# A minibinder at the surface of a corrinoid adenosyltransferase

An arginine projects from a helix at the centre of this site on the corrinoid adenosyltransferase of Candidatus Berkelbacteria. Charged and polar residues surround it, and nearby loops present hydrophobic side chains. The binder is a 66-residue protein with three helices. All structures and binding outcomes described here are computer predictions, not measurements.

Target sequence: MPIYTKKGDRGETGLPGGRRFVKTEVVFECLGALDQVNATIGLAVSTINKKTERELISFLVQLQSDLLSIGSLIAADKPSDNSPILAALGRKVTRMEIQIDDWDSKLPELKNFILPGGSQSASIMHLARVSTRQAERTFHRLPIKTHLEPVAVFLNRLSDFFFQCARYLNLRSRIADSIWRISDNLS

Starting binder sequence: SRLSEAERVILLARLAIQRIRANGDEGTLRGKDLVRELRRLIPQVQRNPNSKRLRRRLRKVAWRAQ

Here is the predicted structure of the unmutated complex.
Amino acid sequence: MPIYTKKGDRGETGLPGGRRFVKTEVVFECLGALDQVNATIGLAVSTINKKTERELISFLVQLQSDLLSIGSLIAADKPSDNSPILAALGRKVTRMEIQIDDWDSKLPELKNFILPGGSQSASIMHLARVSTRQAERTFHRLPIKTHLEPVAVFLNRLSDFFFQCARYLNLRSRIADSIWRISDNLS
Amino acid sequence: SRLSEAERVILLARLAIQRIRANGDEGTLRGKDLVRELRRLIPQVQRNPNSKRLRRRLRKVAWRAQ
């Protein structure tokens, strides 16, 4: 049996409801954006040194699993209270905050914006960062968000995590972040 | 450049607000929180331009918008 199906080729979705076609399109935009974040994490992992960054890679893979869980919550036709999944997301937010703070203590103070880039892995993390913001924008447009507030918090923190992760990976690669100097752009 | 340190960080903060709006992020939890905090801190730095602590707080919020 093929891995693909032709039923989606006609632009039809699996989500029911007559006047809810606008809602289903936003849902699929959000699912697609989450899938892009997930794939971008996978690409970043493939470029990270597996001998020295074992814990980071393990955590990134856990985030990939969390993104699949979020997708299942969003795709559900009538989402139920999924306390275990939402609680797990809360714990991941806490873990990301701890890691962000640890990196902040070891990284140089930023006095300006940076140009995203540097090492290959840092550059891919910046792609993951901006992909996460797209996922957050599409999530905000979903009509039913009150039970999914932990998802909004998770996505908000995830983009902060990817920003600092990119800086950490540049530090590990001995590549300085490129500084965008605001005064140079005003004169 | 003739900008003071306080003027530089305020300009960076205003550019951060502009970027949040230009990227369409103003309606997200992240965008709302960042704009609110930037708008709260800018006047504090304006009133206390020699406060290194206030300038640092404003700068940190501004680059999170990146």

## The central charges and the first helix

The R30K variant is predicted to bind more strongly than the starting design. The binder's Arg30 forms a salt bridge with target Asp160 and a hydrogen bond to Ser159, but lies close to the like charge of Arg133. Lysine keeps both bonds, adds hydrogen bonds to Asn156 and no longer shows that repulsion, probably because its charged group is more compact. Binder Asp25 also gains a salt bridge to target Arg133. R30K is carried forward.

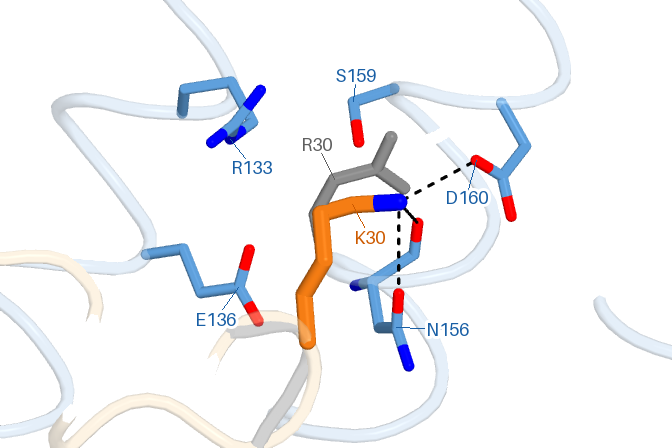
R30K beside target Arg133, Asn156 and Asp160, with the old side chain in gray, the new one in orange and target residues in blue. Here and below, any dashes link polar atoms that lie close in one sampled model; the text goes by what most predictions agree on, which may be fewer bonds.

If the binder then receives D25A, it is expected to bind less strongly. Its Asp25 pairs with target Arg133 and Arg137, which alanine cannot do. The model cannot place this variant reliably, so lost charge pairing is only a likely explanation.

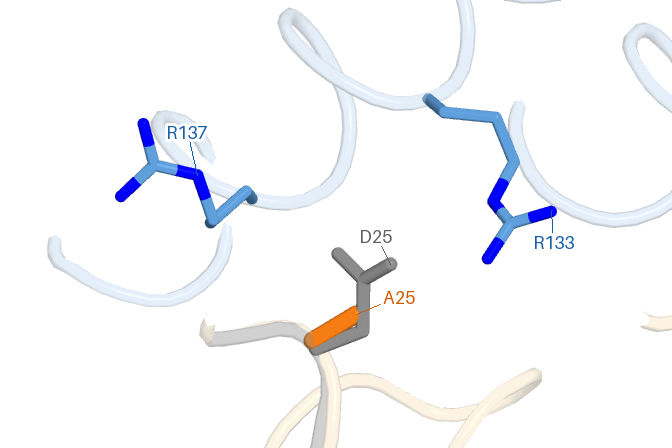
D25A with target Arg133 and Arg137.

L11M seems inconsequential for predicted binding. The binder's Leu11 rests against target Ile182, and methionine extends that contact to Leu186. The extra reach brings no clear benefit, and leucine stays.

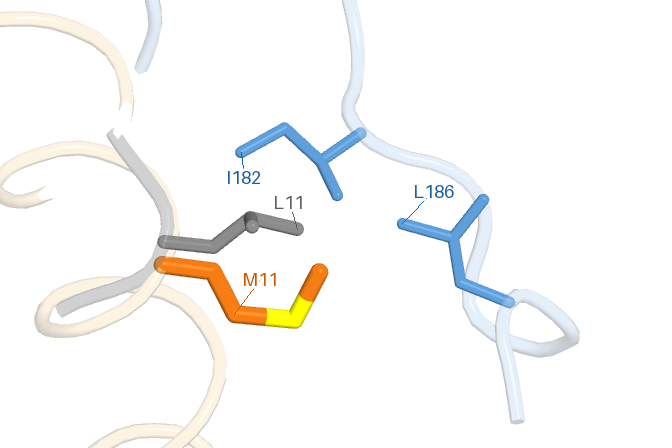
L11M with target Ile182 and Leu186.

With T28Q, computed affinity falls sharply from that of the best design so far. Thr28, in the binder's loop, sits against target Glu136 and Arg137. Glutamine may be too long for this space, although the variant yields no dependable structure in which to check.

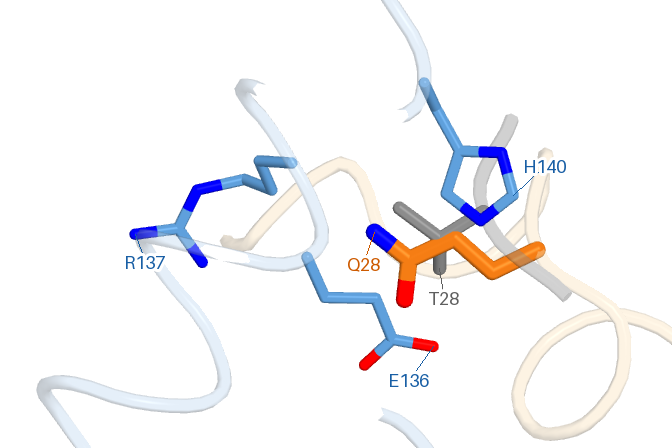
T28Q with target Glu136, Arg137 and His140.

The D25E variant is predicted to bind more strongly than the best design so far. Glutamate keeps the salt bridges to target Arg133 and Arg137, and binder Thr28 now also touches target His140. The longer acid may let the loop settle more comfortably while still reaching the arginines. D25E is retained.

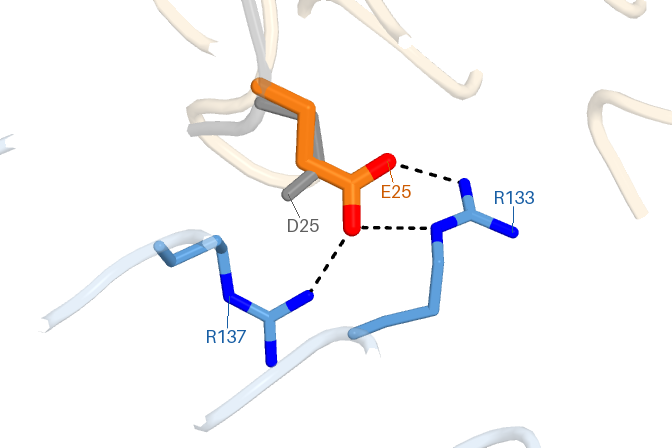
D25E with target Arg133 and Arg137.

## The third helix and the loop region

If R64N is introduced, the binder is expected to bind far less strongly. Its Arg64 only grazes target Arg133 and Asp160, and asparagine has just marginal contact with Asp160. Elsewhere, binder Thr28 loses target His140, and binder Lys30 loses its bond to the Asn156 backbone. Losing a positive charge near Asp160 may contribute, but such faint direct contacts hardly explain so large a drop.

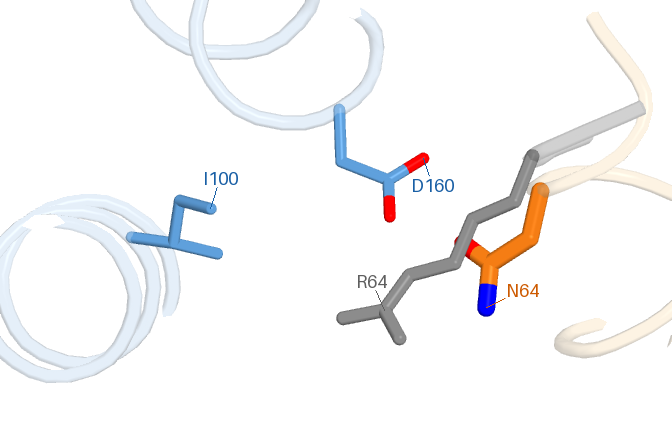
R64N with target Ile100 and Asp160.

R59K appears unfavorable to predicted binding. Both side chains form a salt bridge with target Glu109 and lie against Lys111, but lysine gives up arginine's contact with Leu110. Since the charge is unchanged, packing against this target loop probably makes the difference.

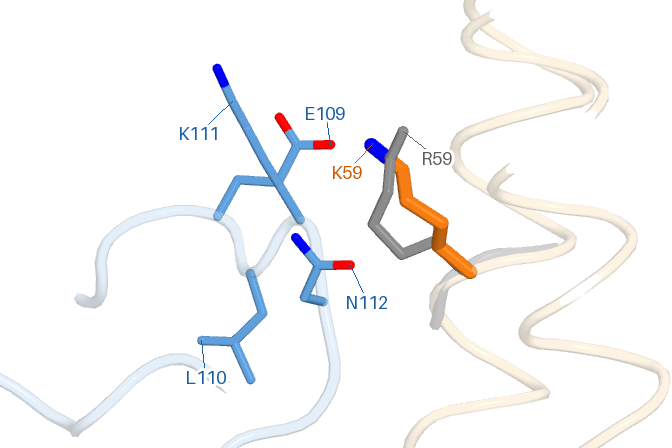
R59K beside the target loop from Glu109 to Asn112.

Modelled affinity also declines with L29V. The binder's Leu29 covers target Val153, whereas the shorter valine touches Ala152 and Asn156 instead. Leucine's reach to this hydrophobic spot seems useful, and valine is also less suited to a helix.

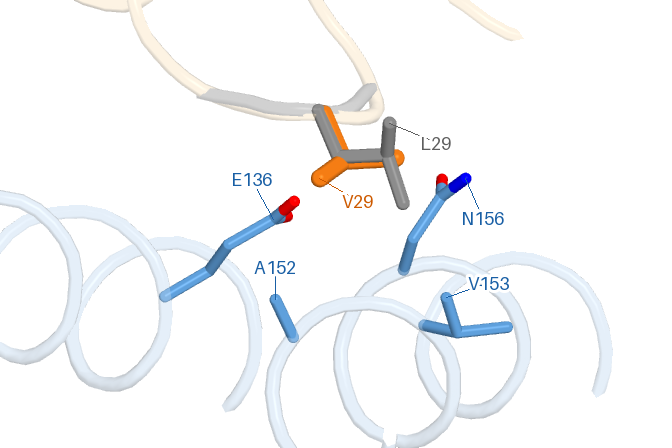
L29V with target Ala152, Val153 and Asn156.

The R64Y variant is predicted to bind more weakly than the best design so far. Tyrosine lies against target Asp160 and Gln164, making fuller contact than the arginine, while binder Trp63 loses its contact with Gln164. The ring may recover some of what asparagine lacks, but neither neutral residue matches arginine.

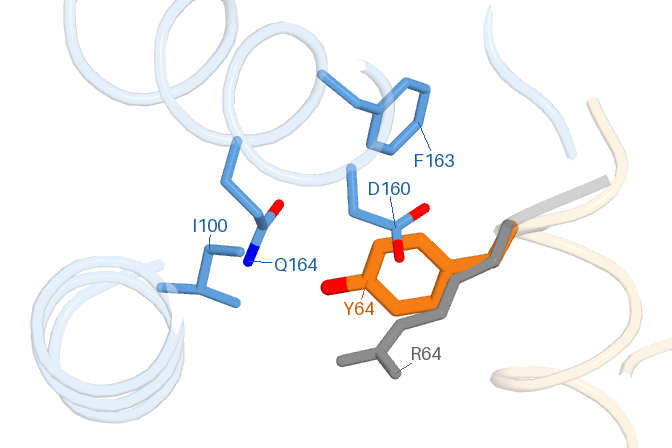
R64Y with target Asp160, Phe163 and Gln164.

If the binder carries T28H, it is expected to bind much less strongly. Its Thr28 now fits against target Glu136, Arg137 and His140, and the histidine variant has no credible bound arrangement. As with glutamine, a larger side chain probably crowds this pocket.

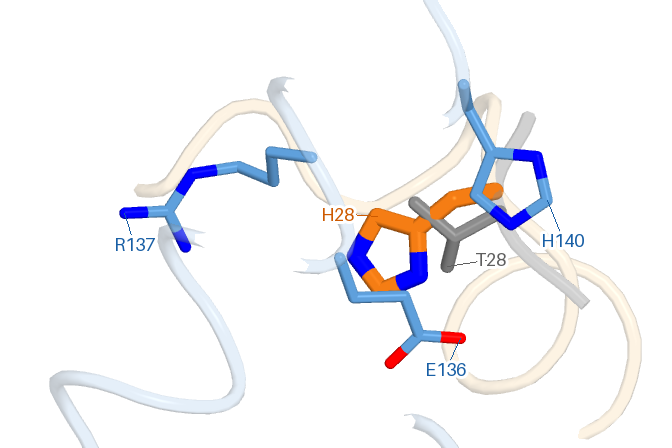
T28H with target Glu136, Arg137 and His140.

## The second helix

D33E seems favorable to predicted binding. The binder's Asp33 only just reaches target Asn156, and the extra methylene of glutamate allows a hydrogen bond. Binder Leu12 also gains contact with target Asn112. Better reach, perhaps helped by glutamate's preference for helices, plausibly accounts for the gain, and D33E joins the design.

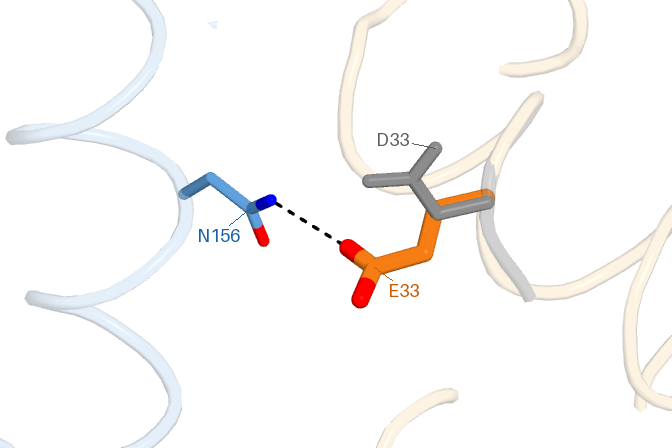
D33E with target Asn156.

With K30H, computed affinity drops below that of the best design so far. Histidine forms hydrogen bonds to target Arg133 and Asn156, but loses lysine's salt bridge to Asp160 and its bond to Ser159. A shorter, mostly neutral side chain appears to be a poor substitute for an amine beside that acid.

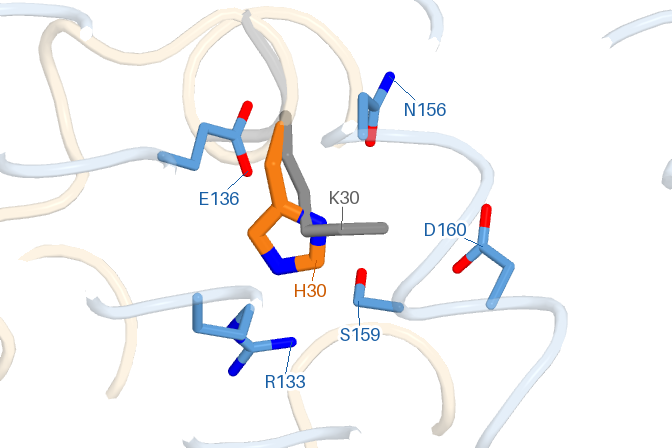
K30H with target Arg133, Asn156, Ser159 and Asp160.

## Around target Phe113

The R59Y variant is predicted to bind more strongly than the best design so far. Tyrosine gives up the salt bridge to target Glu109, but lies along Leu110, Lys111, Asn112 and Phe113 and forms a hydrogen bond to the Asn112 backbone. Binder Ala62 also meets target Phe113. Together with the lysine result, this suggests that a broad, flat side chain matters more here than charge. R59Y is kept.

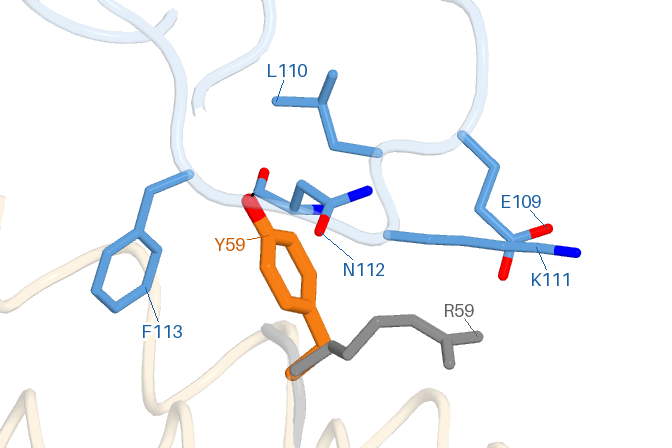
R59Y beside the target loop from Glu109 to Phe113.

If Q66E is added, the binder is expected to bind less strongly. Glutamate preserves the terminal residue's packing against target Phe113 and Phe163 and its backbone bonds to Arg129 and Arg133, but loses the hydrogen bond to the Ile114 backbone. The likely reason is that glutamine's amide can donate a hydrogen bond and a carboxylate cannot.

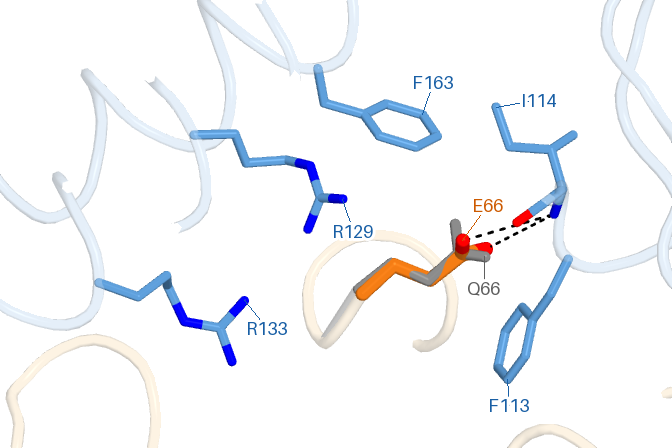
Q66E with target Phe113, Ile114, Arg129, Arg133 and Phe163.

L12I seems to make little difference to predicted binding. Isoleucine keeps leucine's contacts with target Phe113 and Ile182 and adds Asn112, while binder Tyr59 and Ala62 lose contact with Phe113. These shifts may offset each other, and leucine remains.

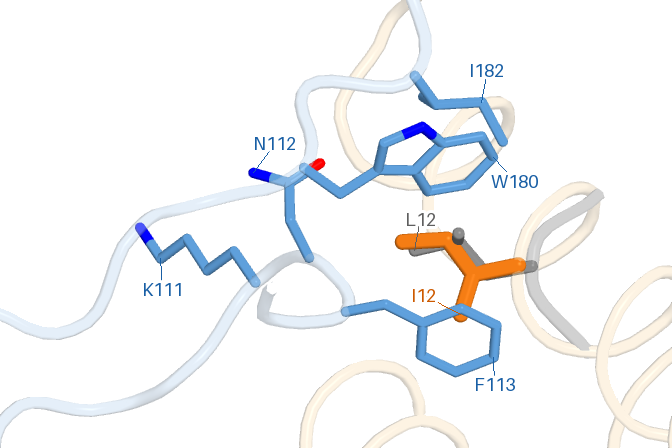
L12I with target Asn112, Phe113 and Ile182.

## Outlying positions and the polar centre

With V9A+L38R, modelled affinity rises above that of the best design so far. Neither binder position makes lasting contact with the target, before or after mutation. On the binder's first helix, Leu12 gains target Asn112, Ala16 and Arg19 gain Phe113, and Leu15 loses Trp180. The effect is presumably indirect, perhaps through how the helices sit, and cannot be assigned to either mutation alone. Both are carried forward.

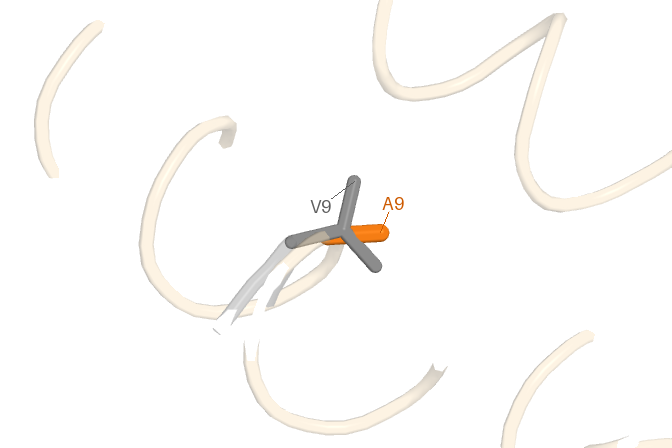
V9A, with no target residue close enough to be drawn.

The K30D variant is predicted to bind far more weakly than the best design so far. It replaces the binder's partner for target Asp160 with another acid, close to Glu136 as well. No trustworthy complex emerges, but charge repulsion would fit the preference for lysine or arginine at this position.

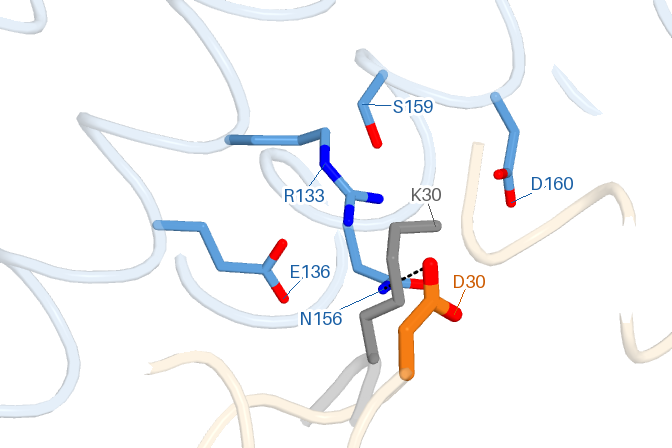
K30D with target Arg133, Glu136, Asn156, Ser159 and Asp160.

## The resulting complex

The best design overall carries V9A+D25E+R30K+D33E+L38R+R59Y. It is predicted to bind far more strongly than the starting design, and its interface is modelled with confidence.

Final binder sequence: SRLSEAERAILLARLAIQRIRANGEEGTLKGKELVRERRRLIPQVQRNPNSKRLRRRLYKVAWRAQ

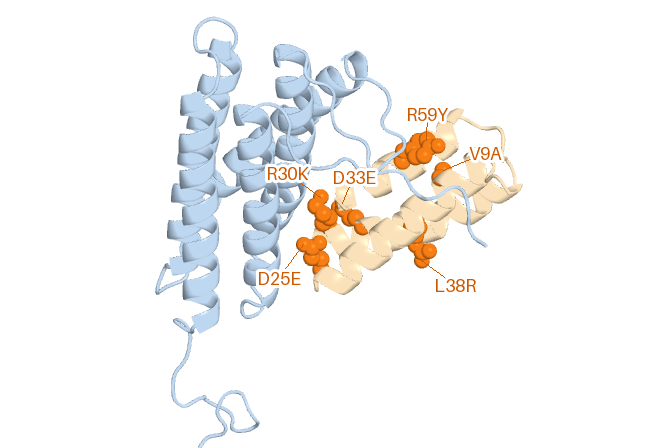
The whole final complex, with the target in pale blue, the binder in pale orange and side chains that differ from the start as orange spheres.

## What the target asks of a binder

The predictions favor complementary charges with suitable reach at the centre of the site. Binder position 25 does best with glutamate facing target Arg133 and Arg137, position 30 with lysine engaging Asn156, Ser159 and Asp160, and position 33 with glutamate reaching Asn156. Arginine is preferred at binder position 64, where it forms a salt bridge with target Asp160 in the final model.

Shape matters around these charges. The models favor a small threonine at binder position 28, leucine at 29 over target Val153, and glutamine at 66 to bond with the target's Ile114 backbone. Tyrosine is preferred at binder position 59, although only its contact with target Lys111 persists in the final model. The binder's first helix covers target Phe113 and Ile182 and tolerates the conservative hydrophobic swaps tried at positions 11 and 12. Binder Trp63, which was never varied, lies against target Leu110 and Phe163.

The largest predicted losses come from a bigger side chain at binder position 28, an acid at 30 and asparagine at 64. The predictions also argue against alanine at 25, valine at 29, histidine at 30, lysine at 59, tyrosine at 64 and glutamate at 66. Additional contacts alone do not assure a predicted gain, particularly when they come at the cost of a well-placed charge.